Researcher: A tryptophan near the end of the target's chain stands out at this site. The target is a land-plant SKP1-like protein, and the binder is a 91-residue minibinder.

Target sequence: MSSTRSIILKSSDGESFEVEEAVALESQTIKHMIEDECADDGIPLPNVTSRILSKVIEYCKKHVDADRASSVADDDLKAWDAEFVKVDQATLFDLILAANYLNIKGLLDLTCQTVADIIKGKTPEEIRKTFNIKNDFTPEEEEEVRRENQWAFE

Starting binder: ENKNILYFLLRILIILLIHFANEVNGDVDPEAFDLNDSFFNGDDDDDVIDGVEDFLRRFRPKISSKSSEAKDFFFFLVNFLRTLKILRKRQ

The predicted pose of the binder on its target:
């Protein structure tokens, strides 16, 4: 068995993840660190928790494996991606931030499109409920901001 | 605590704004790109929130000709902006 190079990724909360180099290269941010030979003692990722990093690695592994298996049906990968983003809103937003920080275009596109899919056909009130965006506003706060944002609904 | 939530949500709003602008234009939107650079280069949160509002205000007249998906996303971004404005005022 030929050896493959491993890369150590260090989450913000102190966990280390050993991943195959091909998986790490799915991130343009990590790729540049590897190309600059800055990966010898592990790559610190100060903005990504272990919980989110494990999910990012799962996505990257699946996509690397799919690329290597040139006969994998495109529908199977799309179904996997659809299942991967069936997460709560907090996790979805954390994945968006991680994909942006790590510059993983496929993951960023998938997560942002998931937001668009969730909001499709909903009223502004339904969208606010769906994403539970700060629902403790006072009537005074709501009225003031409603007036400030009236331009959007004219 | 409110500052951490404000900064977190502002980062999300910027990322979604860029995605929206690119999807609707079919190309990189230079105003959205400049706003992203302004935020991630450490500009004041208040200035970035105002910049997001300015961008959405300029886009408002164009929305009537766009798909229902684009309209829904636009109003989601406006609602997100409303949340950030309230959080800013609480500080």
């Amino acid at each position: 068995m030929s050896s493959t190079r491993s890369i150590i990724l260090k989450s913000s909360d102190g966990e280390s993840f050993e991943v195959e180099e091909a998986v790490a290269l799915e991130s343009q941010t990590i790729k540049h660190m590897i190309e600059d030979e800055c990966a010898d003692d592990g790559i610190p990722l100060p903005n990504v928790t272990s919980r989110i990093l494990s999910k990012v690695i799962e996505y990257c592994k699946k996509h690397v494996d799919a690329d290597r298996a040139s006969s994998v049906a495109d529908d199977d990968l799309k179904a996997w991606d659809a299942e991967f983003v069936k997460v709560d809103q907090a996790t979805l937003f954390d994945l968006i931030l991680a994909a942006n920080y790590l510059n993983i275009k496929g993951l960023l596109d998938l997560t942002c499109q998931t937001v668009a899919d969730i909001i499709k056909g909903k009223t502004p009130e339904e969208i606010r409920k769906t994403f539970n965006i700060k629902n403790d506003f006072t009537p005074e706060e709501e009225e003031e901001v409603r007036r400030e944002n009236q331009w959007a609904f004219e | 605590e409110n500052k951490n939530i404000l900064y977190f949500l502002l980062r999300i709003l910027i990322i979604l704004l860029i995605h929206f602008a690119n999807e609707v234009n079919g190309d990189v939107d230079p105003e959205a790109f400049d706003l992203n650079d302004s935020f991630f280069n450490g500009d004041d949160d208040d200035d970035v929130i105002d910049g997001v509002e300015d961008f959405l205000r300029r886009f408002r007249p164009k929305i009537s000709s766009k798909s229902s998906e684009a309209k829904d996303f636009f109003f989601f971004l406006v609602n997100f902006l409303r949340t950030l404005k309230i959080l800013r005022k609480r500080q």

Modeller: That is target W151, which meets binder helix 3. Helix 1 covers a hydrophobic patch around target F93 and L97, while helix 4 runs from target A116 to an acidic stretch around E141. All structures and binding effects here come from computer prediction, not measurement. Each mutant is built on the template, meaning the best design so far.

Researcher: Binder K85, on helix 4, lies against target V145 and hydrogen-bonds to N149. What does K85->F do?

Modeller: Predicted binding is greatly reduced, and no reliable pose emerges. A phenyl ring cannot make that hydrogen bond, and probably suits the acidic surroundings less than lysine does.

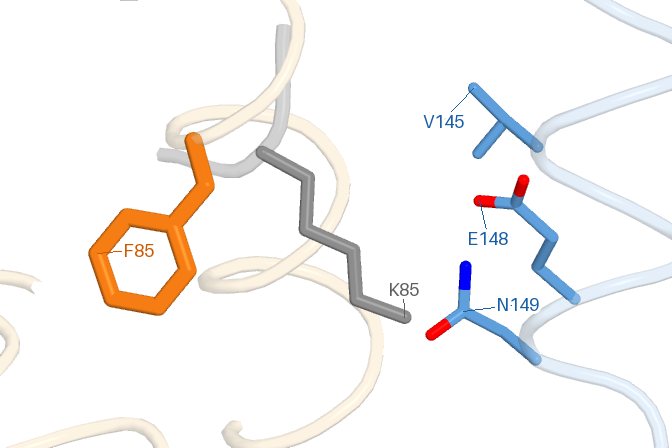
Binder K85->F near target V145, E148 and N149, with the old side chain gray, the new one orange and target residues blue. In every panel, a dashed line is a polar contact in that particular model; the text goes by what most predictions agree on, which may be fewer bonds.

Researcher: What about R11->K, L16->D and F75->L together? On helix 1, R11 touches target L97, and L16 touches C112 and V115. On helix 4, F75 meets target F153.

Modeller: The modelled interaction gets much weaker, leaving the binder's placement uncertain. Burying aspartate's charge in a nonpolar patch is a plausible cause, though the swaps are not tested separately.

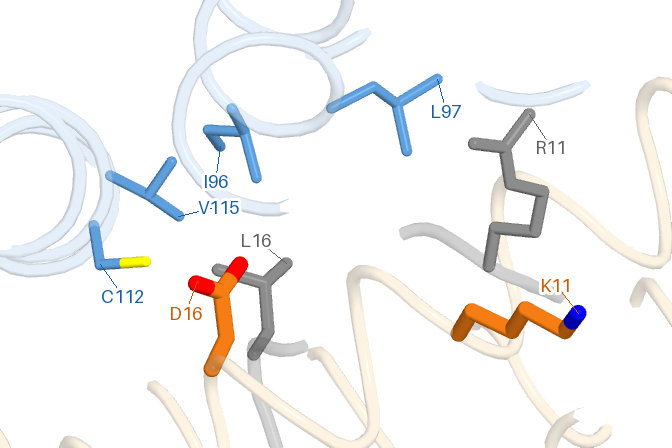
Binder L16->D and R11->K with target I96, L97, C112 and V115.

Researcher: Take I12->L, L56->I and K89->Q. Binder I12 nestles among target F93, I96 and L97, L56 leans on target W151, and K89 forms salt bridges with target E144 and E148.

Modeller: That set is computed to be highly unfavorable, with no dependable complex. Glutamine gives up the charge pairing, and the other swaps move a side-chain branch, which may spoil a close fit. Any of them could be responsible.

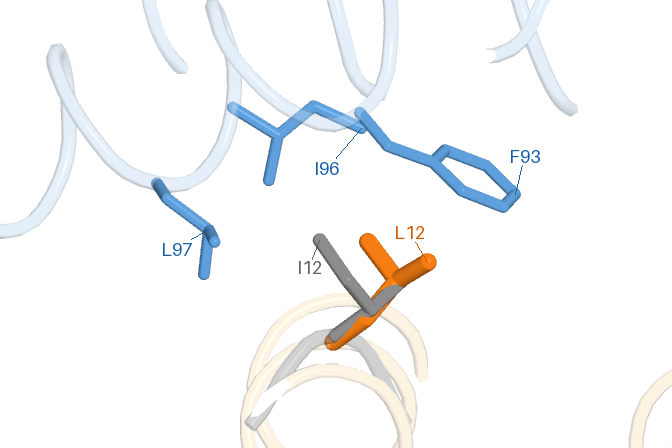
Binder I12->L beside target F93, I96 and L97.

Researcher: H19, on binder helix 1, rests against target C112. How does H19->F fare?

Modeller: Predicted binding is improved, and this mutant becomes the template. F19 keeps the contact with target C112 and also reaches Q113. A slightly larger, nonpolar ring probably covers this part of the target helix better, with no polar nitrogens to strip of water.

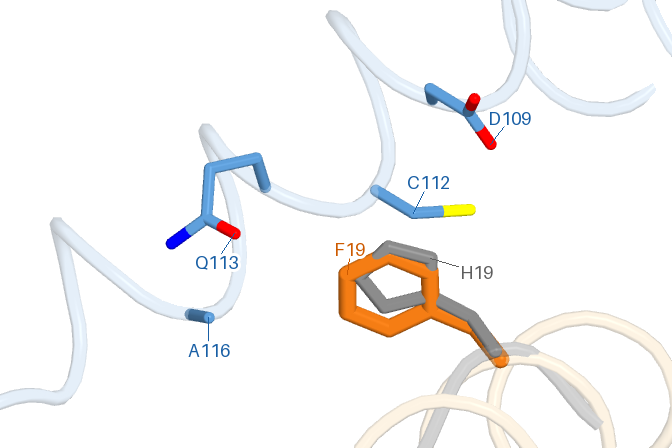
Binder H19->F with target D109, C112, Q113 and A116.

Researcher: And R11->M, F73->V and N79->W? Binder R11 contacts target L97. On helix 4, F73 covers target V115, A116 and I119, while N79 only grazes P124 and R128.

Modeller: Together they are expected to reduce affinity sharply. The binder has no trustworthy pose, so the cause is unclear. Valine may leave a gap where the ring sat, or tryptophan may crowd its neighbours.

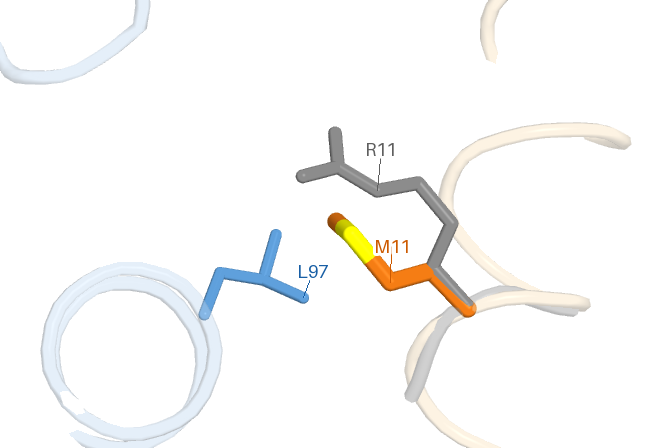
Binder R11->M next to target L97.

Researcher: F76, on binder helix 4, sits among target V115, I119, I127 and F131. What happens with F76->L?

Modeller: The modelled interaction gets far weaker. L76 touches target A116 and I119, but not V115, I127 or F131. Binder F73 loses target I119, T83 loses F137, and D72 loses its hydrogen bond to the G121 backbone. Binder F19 and E53 gain packing on target D109 and W151, respectively, but binder E23 nears the like-charged D109. Leucine's shape may seat the helix less well, so lost bulk need not be the explanation.

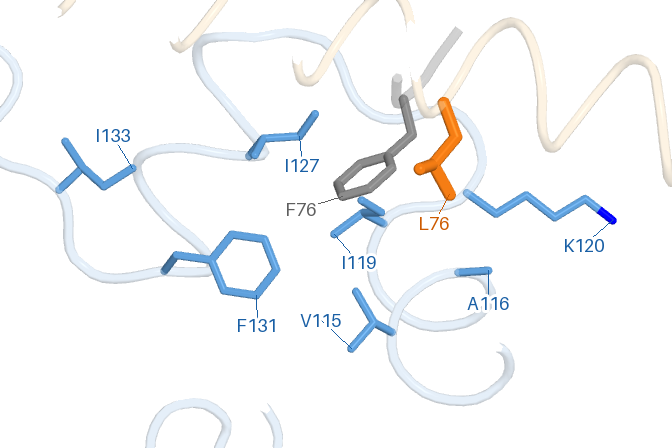
Binder F76->L among target V115, A116, I119, I127 and F131.

Researcher: On binder helix 3, R57 lies against target W151. What does R57->Y give?

Modeller: A large drop in predicted binding, and no well-defined arrangement of the chains. Arginine can lay its positive group over an indole ring, an interaction that tyrosine may be unable to replace.

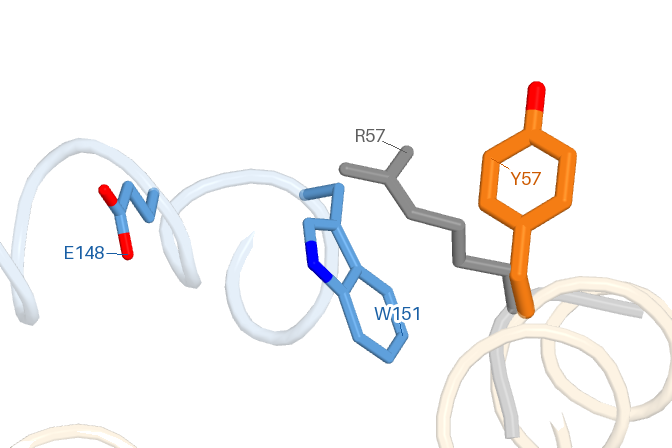
Binder R57->Y near target E148 and W151.

Researcher: And R57->K, at that same contact with target W151?

Modeller: It is computed to be strongly unfavorable. Lysine still touches W151, and binder E53 gains packing there, so the contacts don't explain the loss. Perhaps arginine's flat guanidinium group matters beyond its charge.

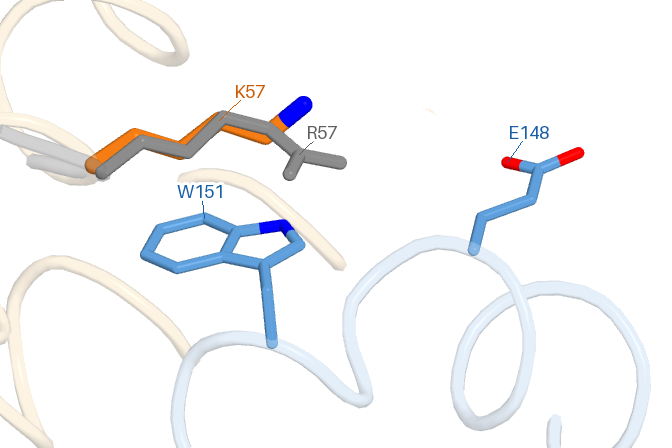
Binder R57->K near target E148 and W151.

Researcher: Consider F40->Y, L56->W and R57->N. F40, on binder helix 2, just brushes target N100, while L56 and R57 both contact target W151.

Modeller: Predicted binding is much reduced, and the binder cannot be placed with confidence. Losing arginine is a suspect, given the single swaps at 57, but a bulky tryptophan at 56 or the new hydroxyl at 40 could contribute.

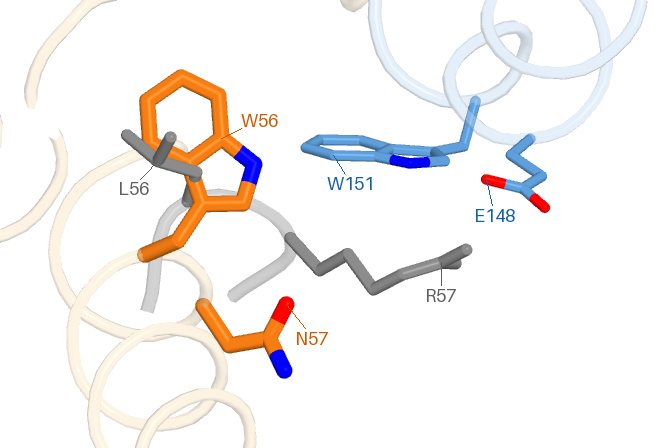
Binder L56->W and R57->N with target E148 and W151.

Researcher: L87, late in binder helix 4, makes only light contact with target K134 and F137. What about L87->E?

Modeller: Expected affinity falls steeply, with no convincing pose. Although glutamate might in principle pair with K134, a charge beside F137 and near the target's acidic stretch may cost more than that would repay.

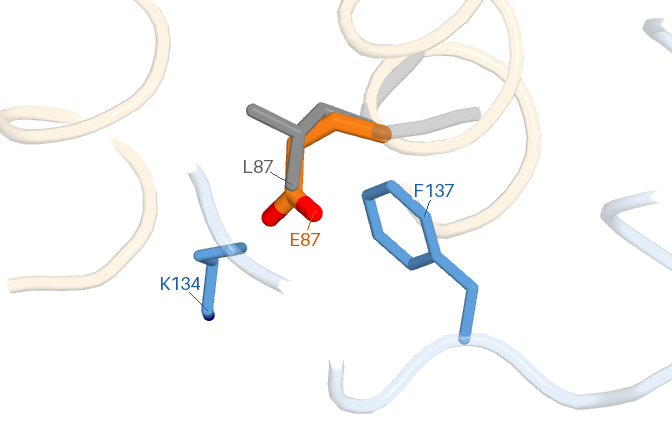
Binder L87->E beside target K134 and F137.

Researcher: How do F19->Y, F74->R and F75->E work out? Binder F19 lies on target C112 and Q113, F74 skims W151 and A152, and F75 meets F153.

Modeller: The combination is computed to be very unfavorable, and its binding geometry is unresolved. Each swap puts a polar or charged group where a plain ring was, so hydrophobic packing probably suffers, though no one swap can be blamed.

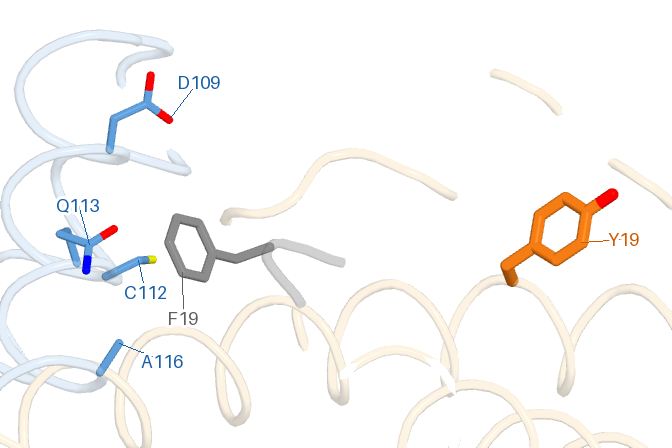
Binder F19->Y with target D109, C112, Q113 and A116.

Researcher: What of L56->F, K85->E and R90->F? Binder L56 touches target W151. K85 pairs with target E148 and hydrogen-bonds to N149. R90 sits near the like-charged target K134, forms salt bridges with D136 and E141, bonds to the D136 backbone and rests on F137.

Modeller: The modelled interaction gets a great deal weaker, with no credible pose. The end of helix 4 loses positive charges and gains a negative one opposite acidic residues. Repulsion is a reasonable guess, but its effect cannot be separated from the swap at 56.

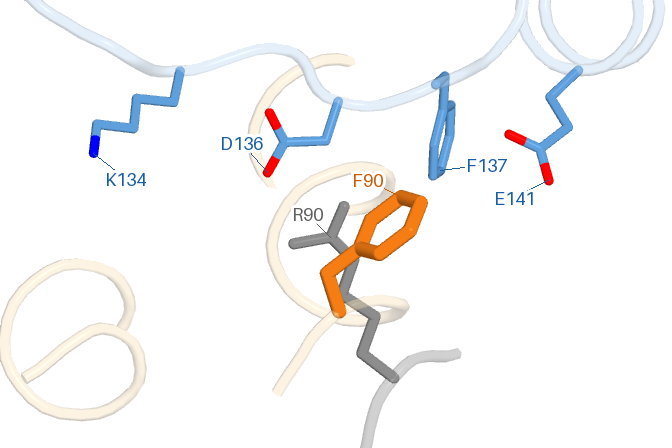
Binder R90->F among target K134, D136, F137 and E141.

Researcher: I86, on binder helix 4, fits against target F137, E141 and V145. What does I86->V do?

Modeller: Predicted binding is reduced. Valine reaches the same residues, but with one carbon fewer it probably fills the space between them less snugly.

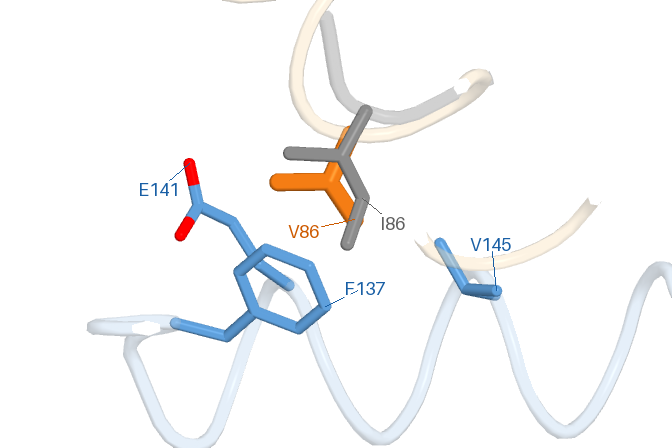
Binder I86->V with target F137, E141 and V145.

Researcher: Near the start of that helix, binder E69 lies against target K120. And E69->R?

Modeller: That swap is expected to reduce affinity substantially, and the pose becomes unreliable. Reversing the charge likely sets arginine against the positive K120.

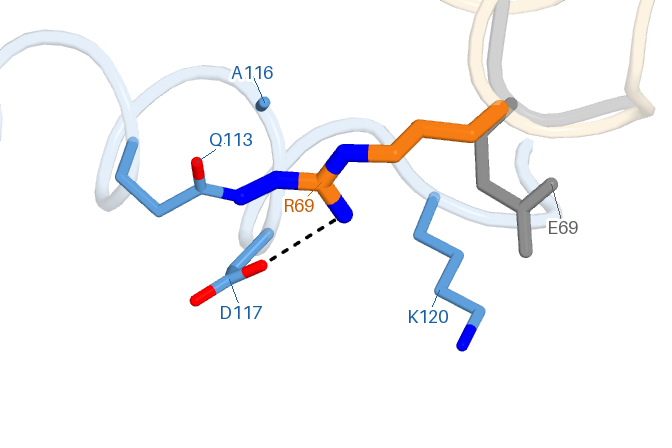
Binder E69->R near target Q113, A116, D117 and K120.

Researcher: Suppose E69->D, F75->Y and F76->A come together. Binder E69 touches target K120, F75 touches F153, and F76 contacts V115, I119, I127 and F131.

Modeller: The modelled interaction gets stronger, and all three swaps join F19 in the template. D69 only brushes target K120, Y75 keeps F153, and A76 lies against I119 and K120. Binder F19, E53 and D72 gain packing on target D109, W151 and K120, respectively. Binder D72 loses its bond to the target G121 backbone, and F73 loses target I119.

Alanine may let the helix settle in a way that branched leucine cannot, while the other swaps preserve an acid and a ring. None is isolated, though, so the companions could instead be offsetting a cost at 76.

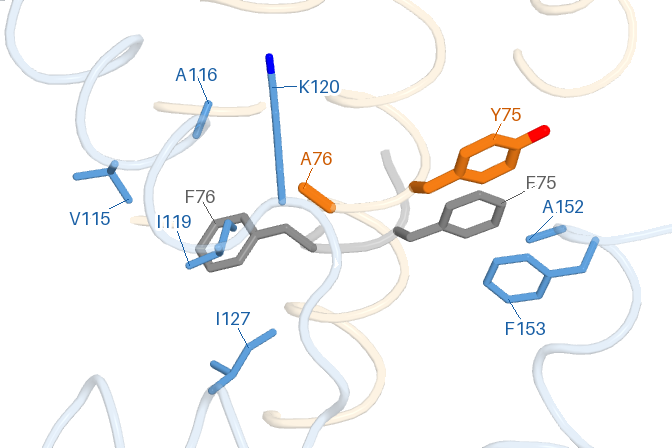
Binder F76->A and F75->Y with target V115, I119, K120, I127 and F153.

Researcher: In this template, binder N79 on helix 4 hydrogen-bonds to the backbone of target K122. What follows from N79->D?

Modeller: It is computed to be unfavorable. D79 rests on target P124 without that bond, although binder Y75 gains packing and a backbone hydrogen bond at target A152. Asparagine's amide can donate to a backbone carbonyl and aspartate cannot, which may explain the loss.

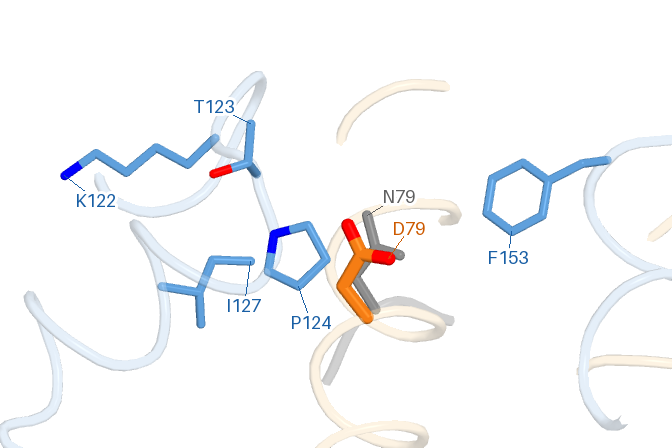
Binder N79->D near target K122, T123, P124 and I127.

Researcher: Which design is best overall?

Modeller: The one carrying H19->F, E69->D, F75->Y and F76->A. Its predicted binding is greatly improved over the start, and its interface is modelled with confidence.

Final binder: ENKNILYFLLRILIILLIFFANEVNGDVDPEAFDLNDSFFNGDDDDDVIDGVEDFLRRFRPKISSKSSDAKDFFYALVNFLRTLKILRKRQ

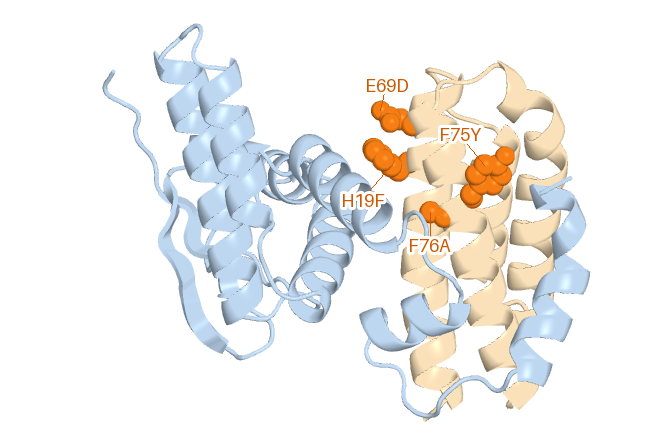
The whole final complex, with the target pale blue, the binder pale orange and side chains that differ from the start as orange spheres.

Researcher: What does this target want from a binder?

Modeller: The predictions favor a nonpolar face on helix 1, with binder F8, I12, I15 and L16 over the patch formed by target F93, I96, L97 and V115, and phenylalanine at 19 against C112 and Q113. Around target W151 they favor keeping binder E53, L56, R57 and R60, with arginine at 57 preferred to both lysine and tyrosine.

On helix 4, they favor an acid at 69 near target K120, a ring at 75 against F153, asparagine at 79 for the K122 backbone, and isoleucine at 86 and leucine at 87 by F137. Binder K85, K89 and R90 supply positive charge opposite the target's acidic stretch. Alanine at 76 is supported only alongside D69 and Y75, while leucine there is disfavored on its own.

The predictions argue against charges on the hydrophobic contacts, a positive residue facing target K120, and removal of the basic residues that end helix 4. Those lessons are firmest where a single swap tests them, and tentative where they rest on combined swaps or contacts alone.